Designing a nanobody against a Fusobacterium cytoskeletal protein

The target is a polymer-forming cytoskeletal protein from Fusobacterium, or possibly one domain of it. Its site spans several strands and nearby loops, where charged and hydrophobic side chains mingle.

Target sequence: MAVFSRNDKATDTNFSGKEITNIASESEVKGDFKIAGNLQVDGKVSGKIYCNSEVVLSKTSVCDGSIIARKITVQGKYTGHLEADYIELIDNCVVSGEIISNRILMKEGVIFEGTSKHREAFLPDKNIILEIEKKK

Starting nanobody: QVQLQESGGGLVQPGGSLRLSCTASESLDMIAYAGWYRQISGKERELVARIFIIGGDTDYSDSVKGRFTITRDNTKNTVYLQMNSLKRGDTAVYYCNALEEGPDPFEGIWGQGTQVTVSS

Co-folded model of the target and the binder:
Amino acid sequence: MAVFSRNDKATDTNFSGKEITNIASESEVKGDFKIAGNLQVDGKVSGKIYCNSEVVLSKTSVCDGSIIARKITVQGKYTGHLEADYIELIDNCVVSGEIISNRILMKEGVIFEGTSKHREAFLPDKNIILEIEKKK
Amino acid sequence: QVQLQESGGGLVQPGGSLRLSCTASESLDMIAYAGWYRQISGKERELVARIFIIGGDTDYSDSVKGRFTITRDNTKNTVYLQMNSLKRGDTAVYYCNALEEGPDPFEGIWGQGTQVTVSS
Repeated sequence: MAVFSRNDKATDTNFSGKEITNIASESEVKGDFKIAGNLQVDGKVSGKIYCNSEVVLSKTSVCDGSIIARKITVQGKYTGHLEADYIELIDNCVVSGEIISNRILMKEGVIFEGTSKHREAFLPDKNIILEIEKKK
Repeated sequence: QVQLQESGGGLVQPGGSLRLSCTASESLDMIAYAGWYRQISGKERELVARIFIIGGDTDYSDSVKGRFTITRDNTKNTVYLQMNSLKRGDTAVYYCNALEEGPDPFEGIWGQGTQVTVSS
């Protein structure tokens, strides 16, 4: 089992939006999820996820429905609607459906079937920052 | 289907204030987030402010941080944009936008726009 880091120096007021909700790999849940903070899904979720921060669909996840968040990382299998400022498809994930985002990163080996539409982001473009630092 | 009605635009002097309102035809509990975009003449529509209905977190563009505040009133199904310390560069048509909860809304719902003019 992974060891969770203790947040030794943070207060609840400084990191309340960074708390992590976790759906374990043995879990299968259906419904509407409204999450204030980060969400990690290791199991099966069917339904609507509204998250005001980051969602990680880990390698063991199998999800379907819709997800709206600030950032979505997919490592497992997903079917449906994804909308965020930043979407990363990594670790040979399989995604089918529609993506709406400012920026998509797709690593080698991922499978995506569907459509992608662009929209403006609220978050800073981290890739531009990295490119500036790299050029030095 | 949620519909959005905007109000509160007008003519104001530099340094002045305006409050924009966006009233939804249904409860805000069906909205994932709501926000304000603006279109400055000759430019593309740009993001101004956003509020996530769950948790109430807000985002602002750098050009308006510290001057504009987005808030909501669920009892009136209304999202507000308080605009303070207005500058001539804030002159634009301001649009309310909302993303409805559901499997199918991909582009969200737009209001008709309200003109804000900052001029002496």

Nothing here has been assayed: all structures and effects on binding are a model's predictions. Numbering runs sequentially along each chain, with no antibody scheme. Each variant is built on the best design so far, the incumbent, and compared with it.

What happens with D29Y and M30D in the nanobody's first binding loop, CDR1, plus I54Y in CDR2?

Result: The modelled interaction gets much stronger, and this variant becomes the incumbent. Y29 keeps the aspartate's backbone hydrogen bond to target K34 and adds packing against it. D30 makes a backbone hydrogen bond to target Y50, where methionine had no lasting partner. I54 touched only target K34, whereas Y54 covers target K34, I35 and A36 and makes a backbone hydrogen bond to target N52. Broad rings plausibly suit the lysine's long hydrocarbon stem, but the pose also shifts, and no single replacement can take the credit.

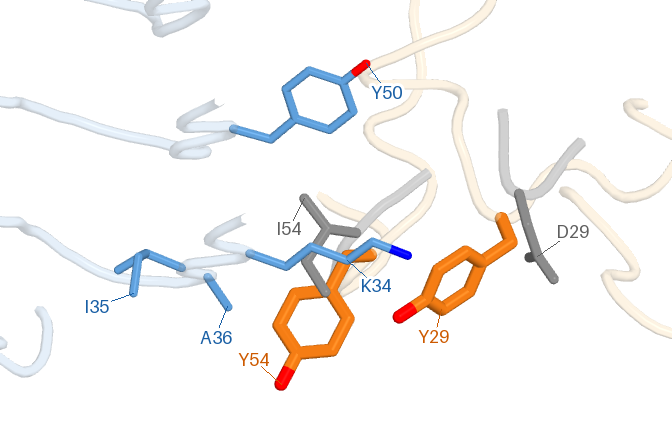
I54Y and D29Y near target K34, I35, A36 and Y50, with old side chains gray, new ones orange and target residues blue. Dashes in these pictures mark polar contacts in a single prediction; the text follows the consensus of the predictions, so the two can differ.

How does Y33F in CDR1 fare alongside F52N in CDR2?

Result: The pair underperforms badly in silico. In the incumbent, Y33 rests on target I68 and hydrogen bonds to target E83, while F52 lies against target N52 and R70. The variant cannot be placed reliably, so the lost hydroxyl and the lost ring are both only suspects.

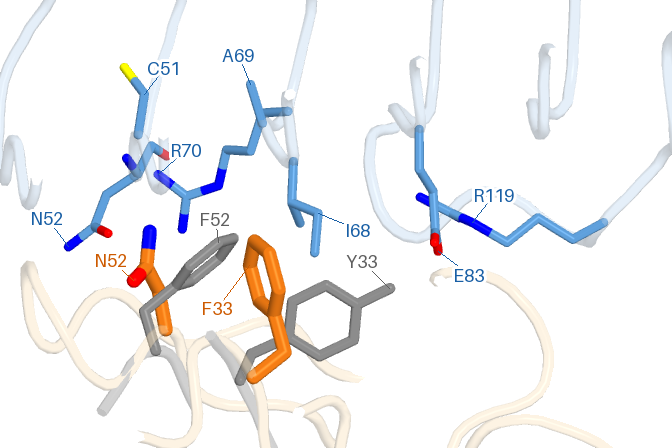
Y33F and F52N, overlaid on the incumbent's pose, near target N52, I68, R70 and E83.

What about I31M and Y33D, both in CDR1?

Result: They are predicted to destabilize the complex greatly, and no trustworthy pose emerges. I31 only grazes target Y50. The likelier problem is D33, which replaces the ring on target I68 and may bring a negative charge near target E83.

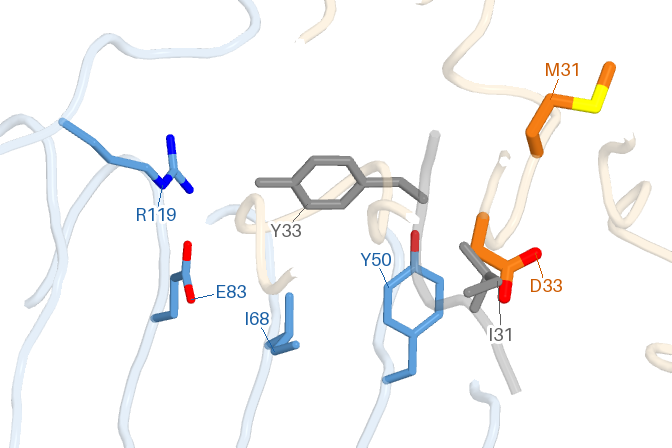
Y33D and I31M near target Y50, I68, E83 and R119.

What follows from A32I in CDR1 with L99M and F106Y in CDR3?

Result: This variant is far inferior by the score. A32 sits against target Y50 and I68, L99 against target I68 and E83, and F106 against target I100. The new contacts are uncertain, but a branched isoleucine, a more flexible methionine or an added hydroxyl could each upset this packing.

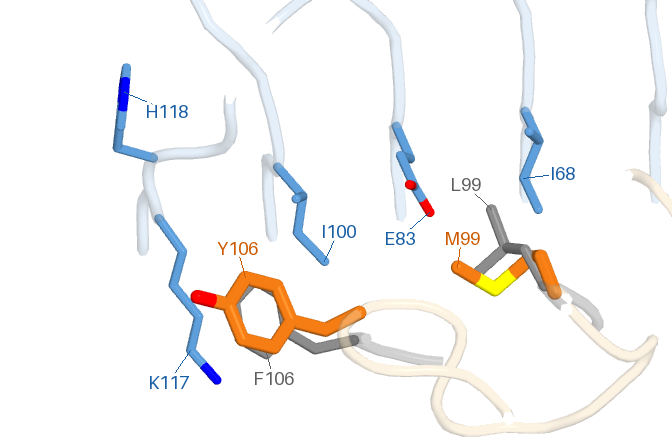
F106Y and L99M near target I68, E83 and I100.

How does the complex respond to Y29L in CDR1 with F52I and G55A in CDR2?

Result: The modelled interaction gets much weaker, with no dependable geometry. Branched side chains replace the rings that lie on target K34 and on target N52 and R70, perhaps covering them less well. G55, which skims target A36 and N52, may also have little room for a methyl group.

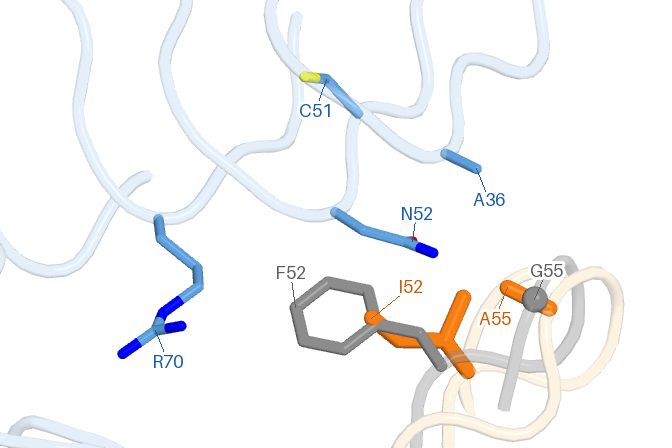
F52I and G55A near target A36, N52 and R70.

What if G56P in CDR2 joins P105I and F106Y in CDR3?

Result: The combination is predicted to be severely damaging. G56 brushes target N52, P105 rests on target H81, and F106 meets target I100. There is no reliable new structure, but adding one proline and removing another could reshape both loops.

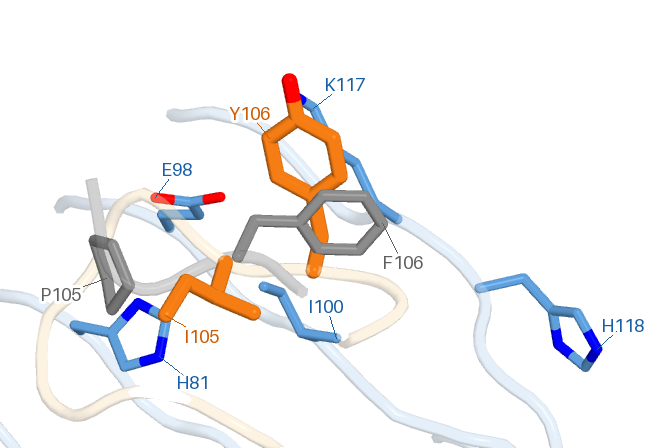
F106Y and P105I near target H81, E98 and I100.

What do D57T in CDR2 and P105S in CDR3 do?

Result: They underperform by a wide margin in silico, leaving the pose unresolved. D57 forms a salt bridge with target K18 and a hydrogen bond with target N52. Neutral threonine cannot keep that bridge, and serine lacks the proline ring that meets target H81, so either loss may matter.

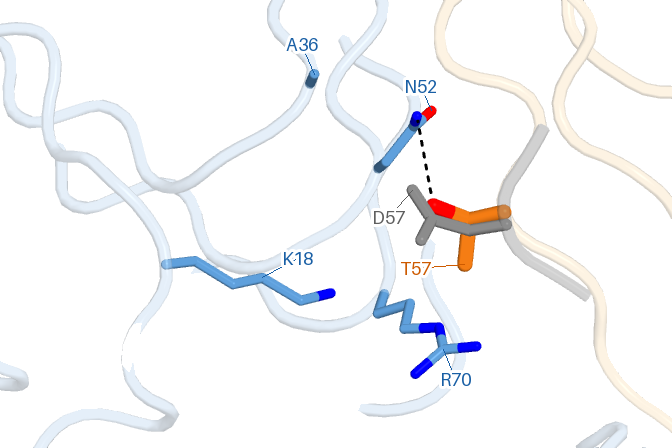
D57T near target K18, A36, N52 and R70.

Where do A32P in CDR1 and G108N in CDR3 lead?

Result: They are predicted to stabilize the complex, and both are carried forward. Like alanine, P32 lies against target Y50 and I68, while position 108 has no steady partner before or after. Elsewhere, E101 trades packing on target Y50 for a salt bridge with target K48, F106 reaches target Y50, D57 settles against target N52, and Y54 loses touch with target I35. Compact, rigid proline may steady CDR1, though its effect cannot be separated from that of N108.

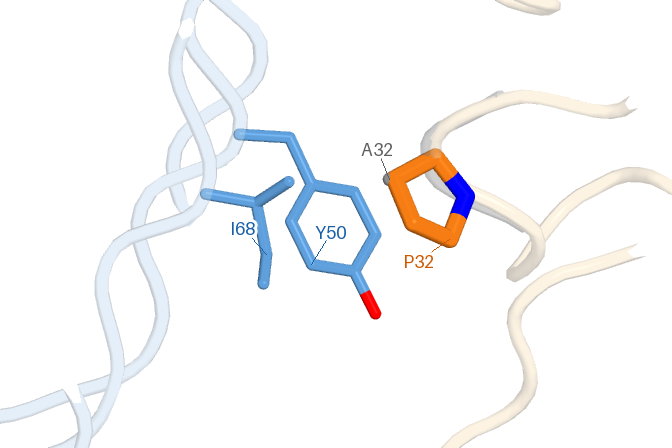
A32P near target Y50 and I68.

How do R50S in CDR2 and D104Y in CDR3 compare with the incumbent?

Result: By the score they are far inferior. Binder R50 lies near the like charges of target R70 and R119, but it also forms a salt bridge with target D85 and leans on target F122. Losing those contacts may outweigh any relief from repulsion. D104 scarcely reaches target H81 and E98, and without a credible pose the tyrosine's part is unknown.

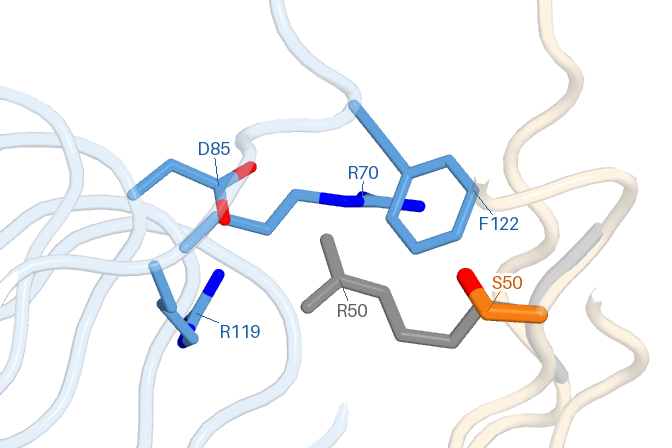
R50S, overlaid on the incumbent's pose, near target R70, D85, R119 and F122.

What comes of F52L in CDR2 and F106L in CDR3?

Result: A large destabilization is predicted, and the new contacts cannot be assigned. F52 covers target N52 and R70, and F106 now spans target Y50, S66, I68 and H81. Leucine is hydrophobic too, which suggests that a ring's size or flatness matters in at least one place.

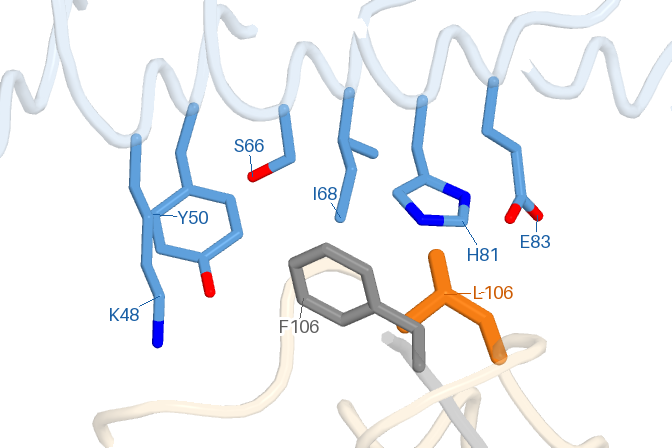
F106L near target Y50, S66, I68 and H81.

What is the effect of E100V and D104H, both in CDR3?

Result: This variant outperforms the incumbent in silico and takes its place. Binder position 100 still has no steady contact, and H104 only grazes target H81 and E98, as aspartate did. Y33 moves its hydrogen bond from target E83 to target R119, L47 reaches target A121, and Y54 regains target I35. Direct contacts at the replaced positions do not explain the gain, though a less negative loop might sit more easily near target E83 and E98.

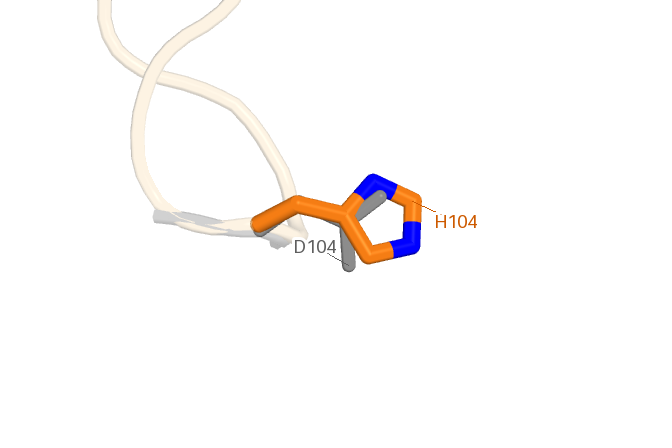
D104H, with no target residue close enough to be drawn.

What happens when P32Y in CDR1 accompanies Y54V in CDR2?

Result: The modelled interaction weakens sharply. Y32 keeps target Y50 but loses target I68. V54 retains target K34 and the backbone bond to target N52, but misses target I35 and A36. The pose shifts, separating D30 from target Y50 and Y33 from target I68 and R119. New contacts of Y33 with target F122 and D59 with target L123 apparently fail to compensate. Position 32 may now be too bulky, position 54 too small, or both.

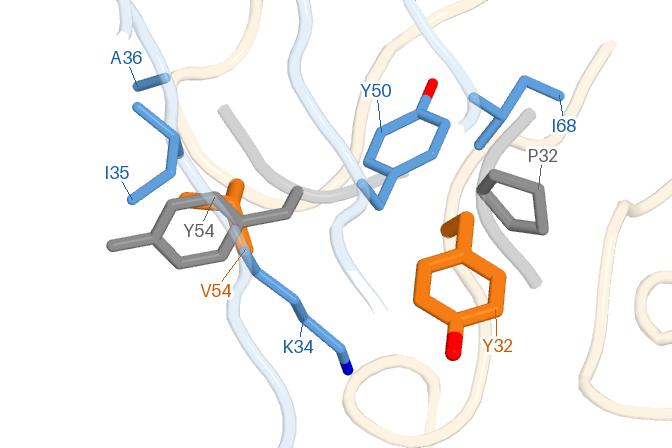
Y54V and P32Y near target K34, I35, A36, Y50 and I68.

How do D30T and Y33H in CDR1 perform?

Result: They are predicted to be highly damaging, and the binding arrangement becomes uncertain. D30 makes a backbone bond to target Y50, which threonine could in principle keep. Histidine, shorter than tyrosine, may be unable to cover target I68 while reaching target R119.

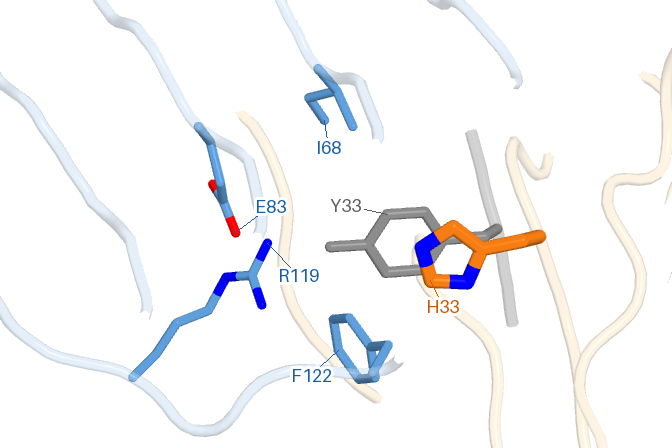
Y33H near target I68, E83, R119 and F122.

What about two tryptophans, D59W in CDR2 and F106W in CDR3?

Result: The variant underperforms heavily in silico and has no convincing pose. D59 pairs its charge with target R70 and touches target F122. Tryptophan cannot supply that charge, and at position 106 it may crowd the patch around target Y50 and I68.

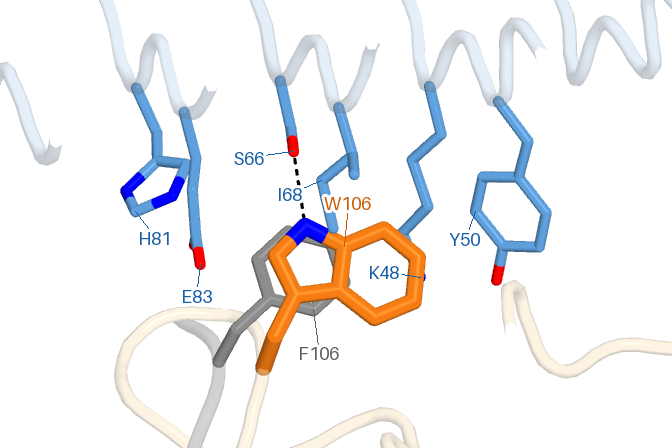
F106W near target Y50, S66, I68 and H81.

What do P32L in CDR1 and R50Q in CDR2 bring?

Result: They are markedly inferior by the score, with no reliable placement. Leucine may fit target Y50 and I68 less neatly than proline, and glutamine lacks the charge that pairs arginine with target D85.

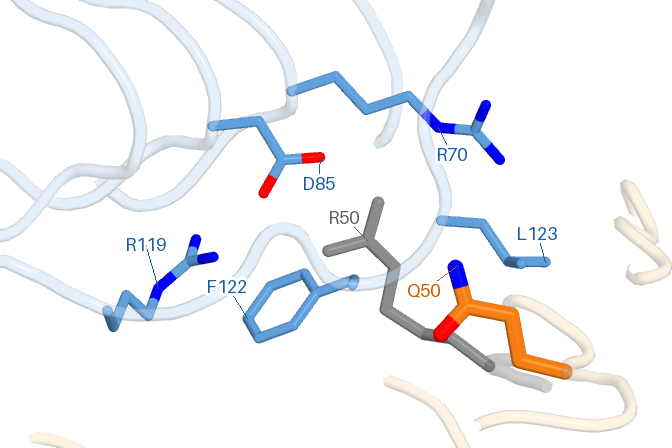
R50Q near target R70, D85, R119 and F122.

The best design overall carries D29Y, M30D, A32P, I54Y, E100V, D104H and G108N, and it far outperforms the starting nanobody in silico.

Final sequence: QVQLQESGGGLVQPGGSLRLSCTASESLYDIPYAGWYRQISGKERELVARIFIYGGDTDYSDSVKGRFTITRDNTKNTVYLQMNSLKRGDTAVYYCNALVEGPHPFENIWGQGTQVTVSS

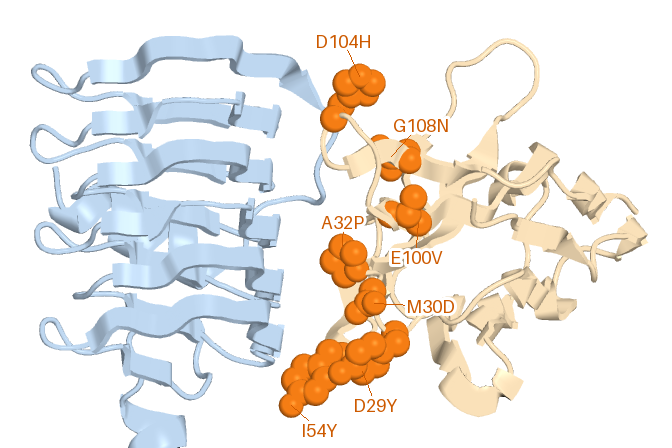
The whole final complex, with the target pale blue, the binder pale orange and side chains that differ from the start as orange spheres.

Against this target, the predictions favor aromatic side chains matched to each patch: Y29 and Y54 around target K34, F52 on target N52 and R70, Y33 between target I68 and R119, and F106 across target Y50, S66, I68 and H81. They also favor compact prolines, P32 on target Y50 and I68 and P105 on target H81, and a backbone bond from D30 to target Y50. Charges pair up around this core: binder R50, D57, D59 and E101 meet target D85, K18, R70 and K48, respectively. CDR3 appears to do better without unpaired acids at positions 100 and 104.

The predictions disfavor variants that shrink or alter the contacting rings, add bulk at position 32 or remove salt bridges. Because the replacements always come in groups, each of these preferences remains an inference.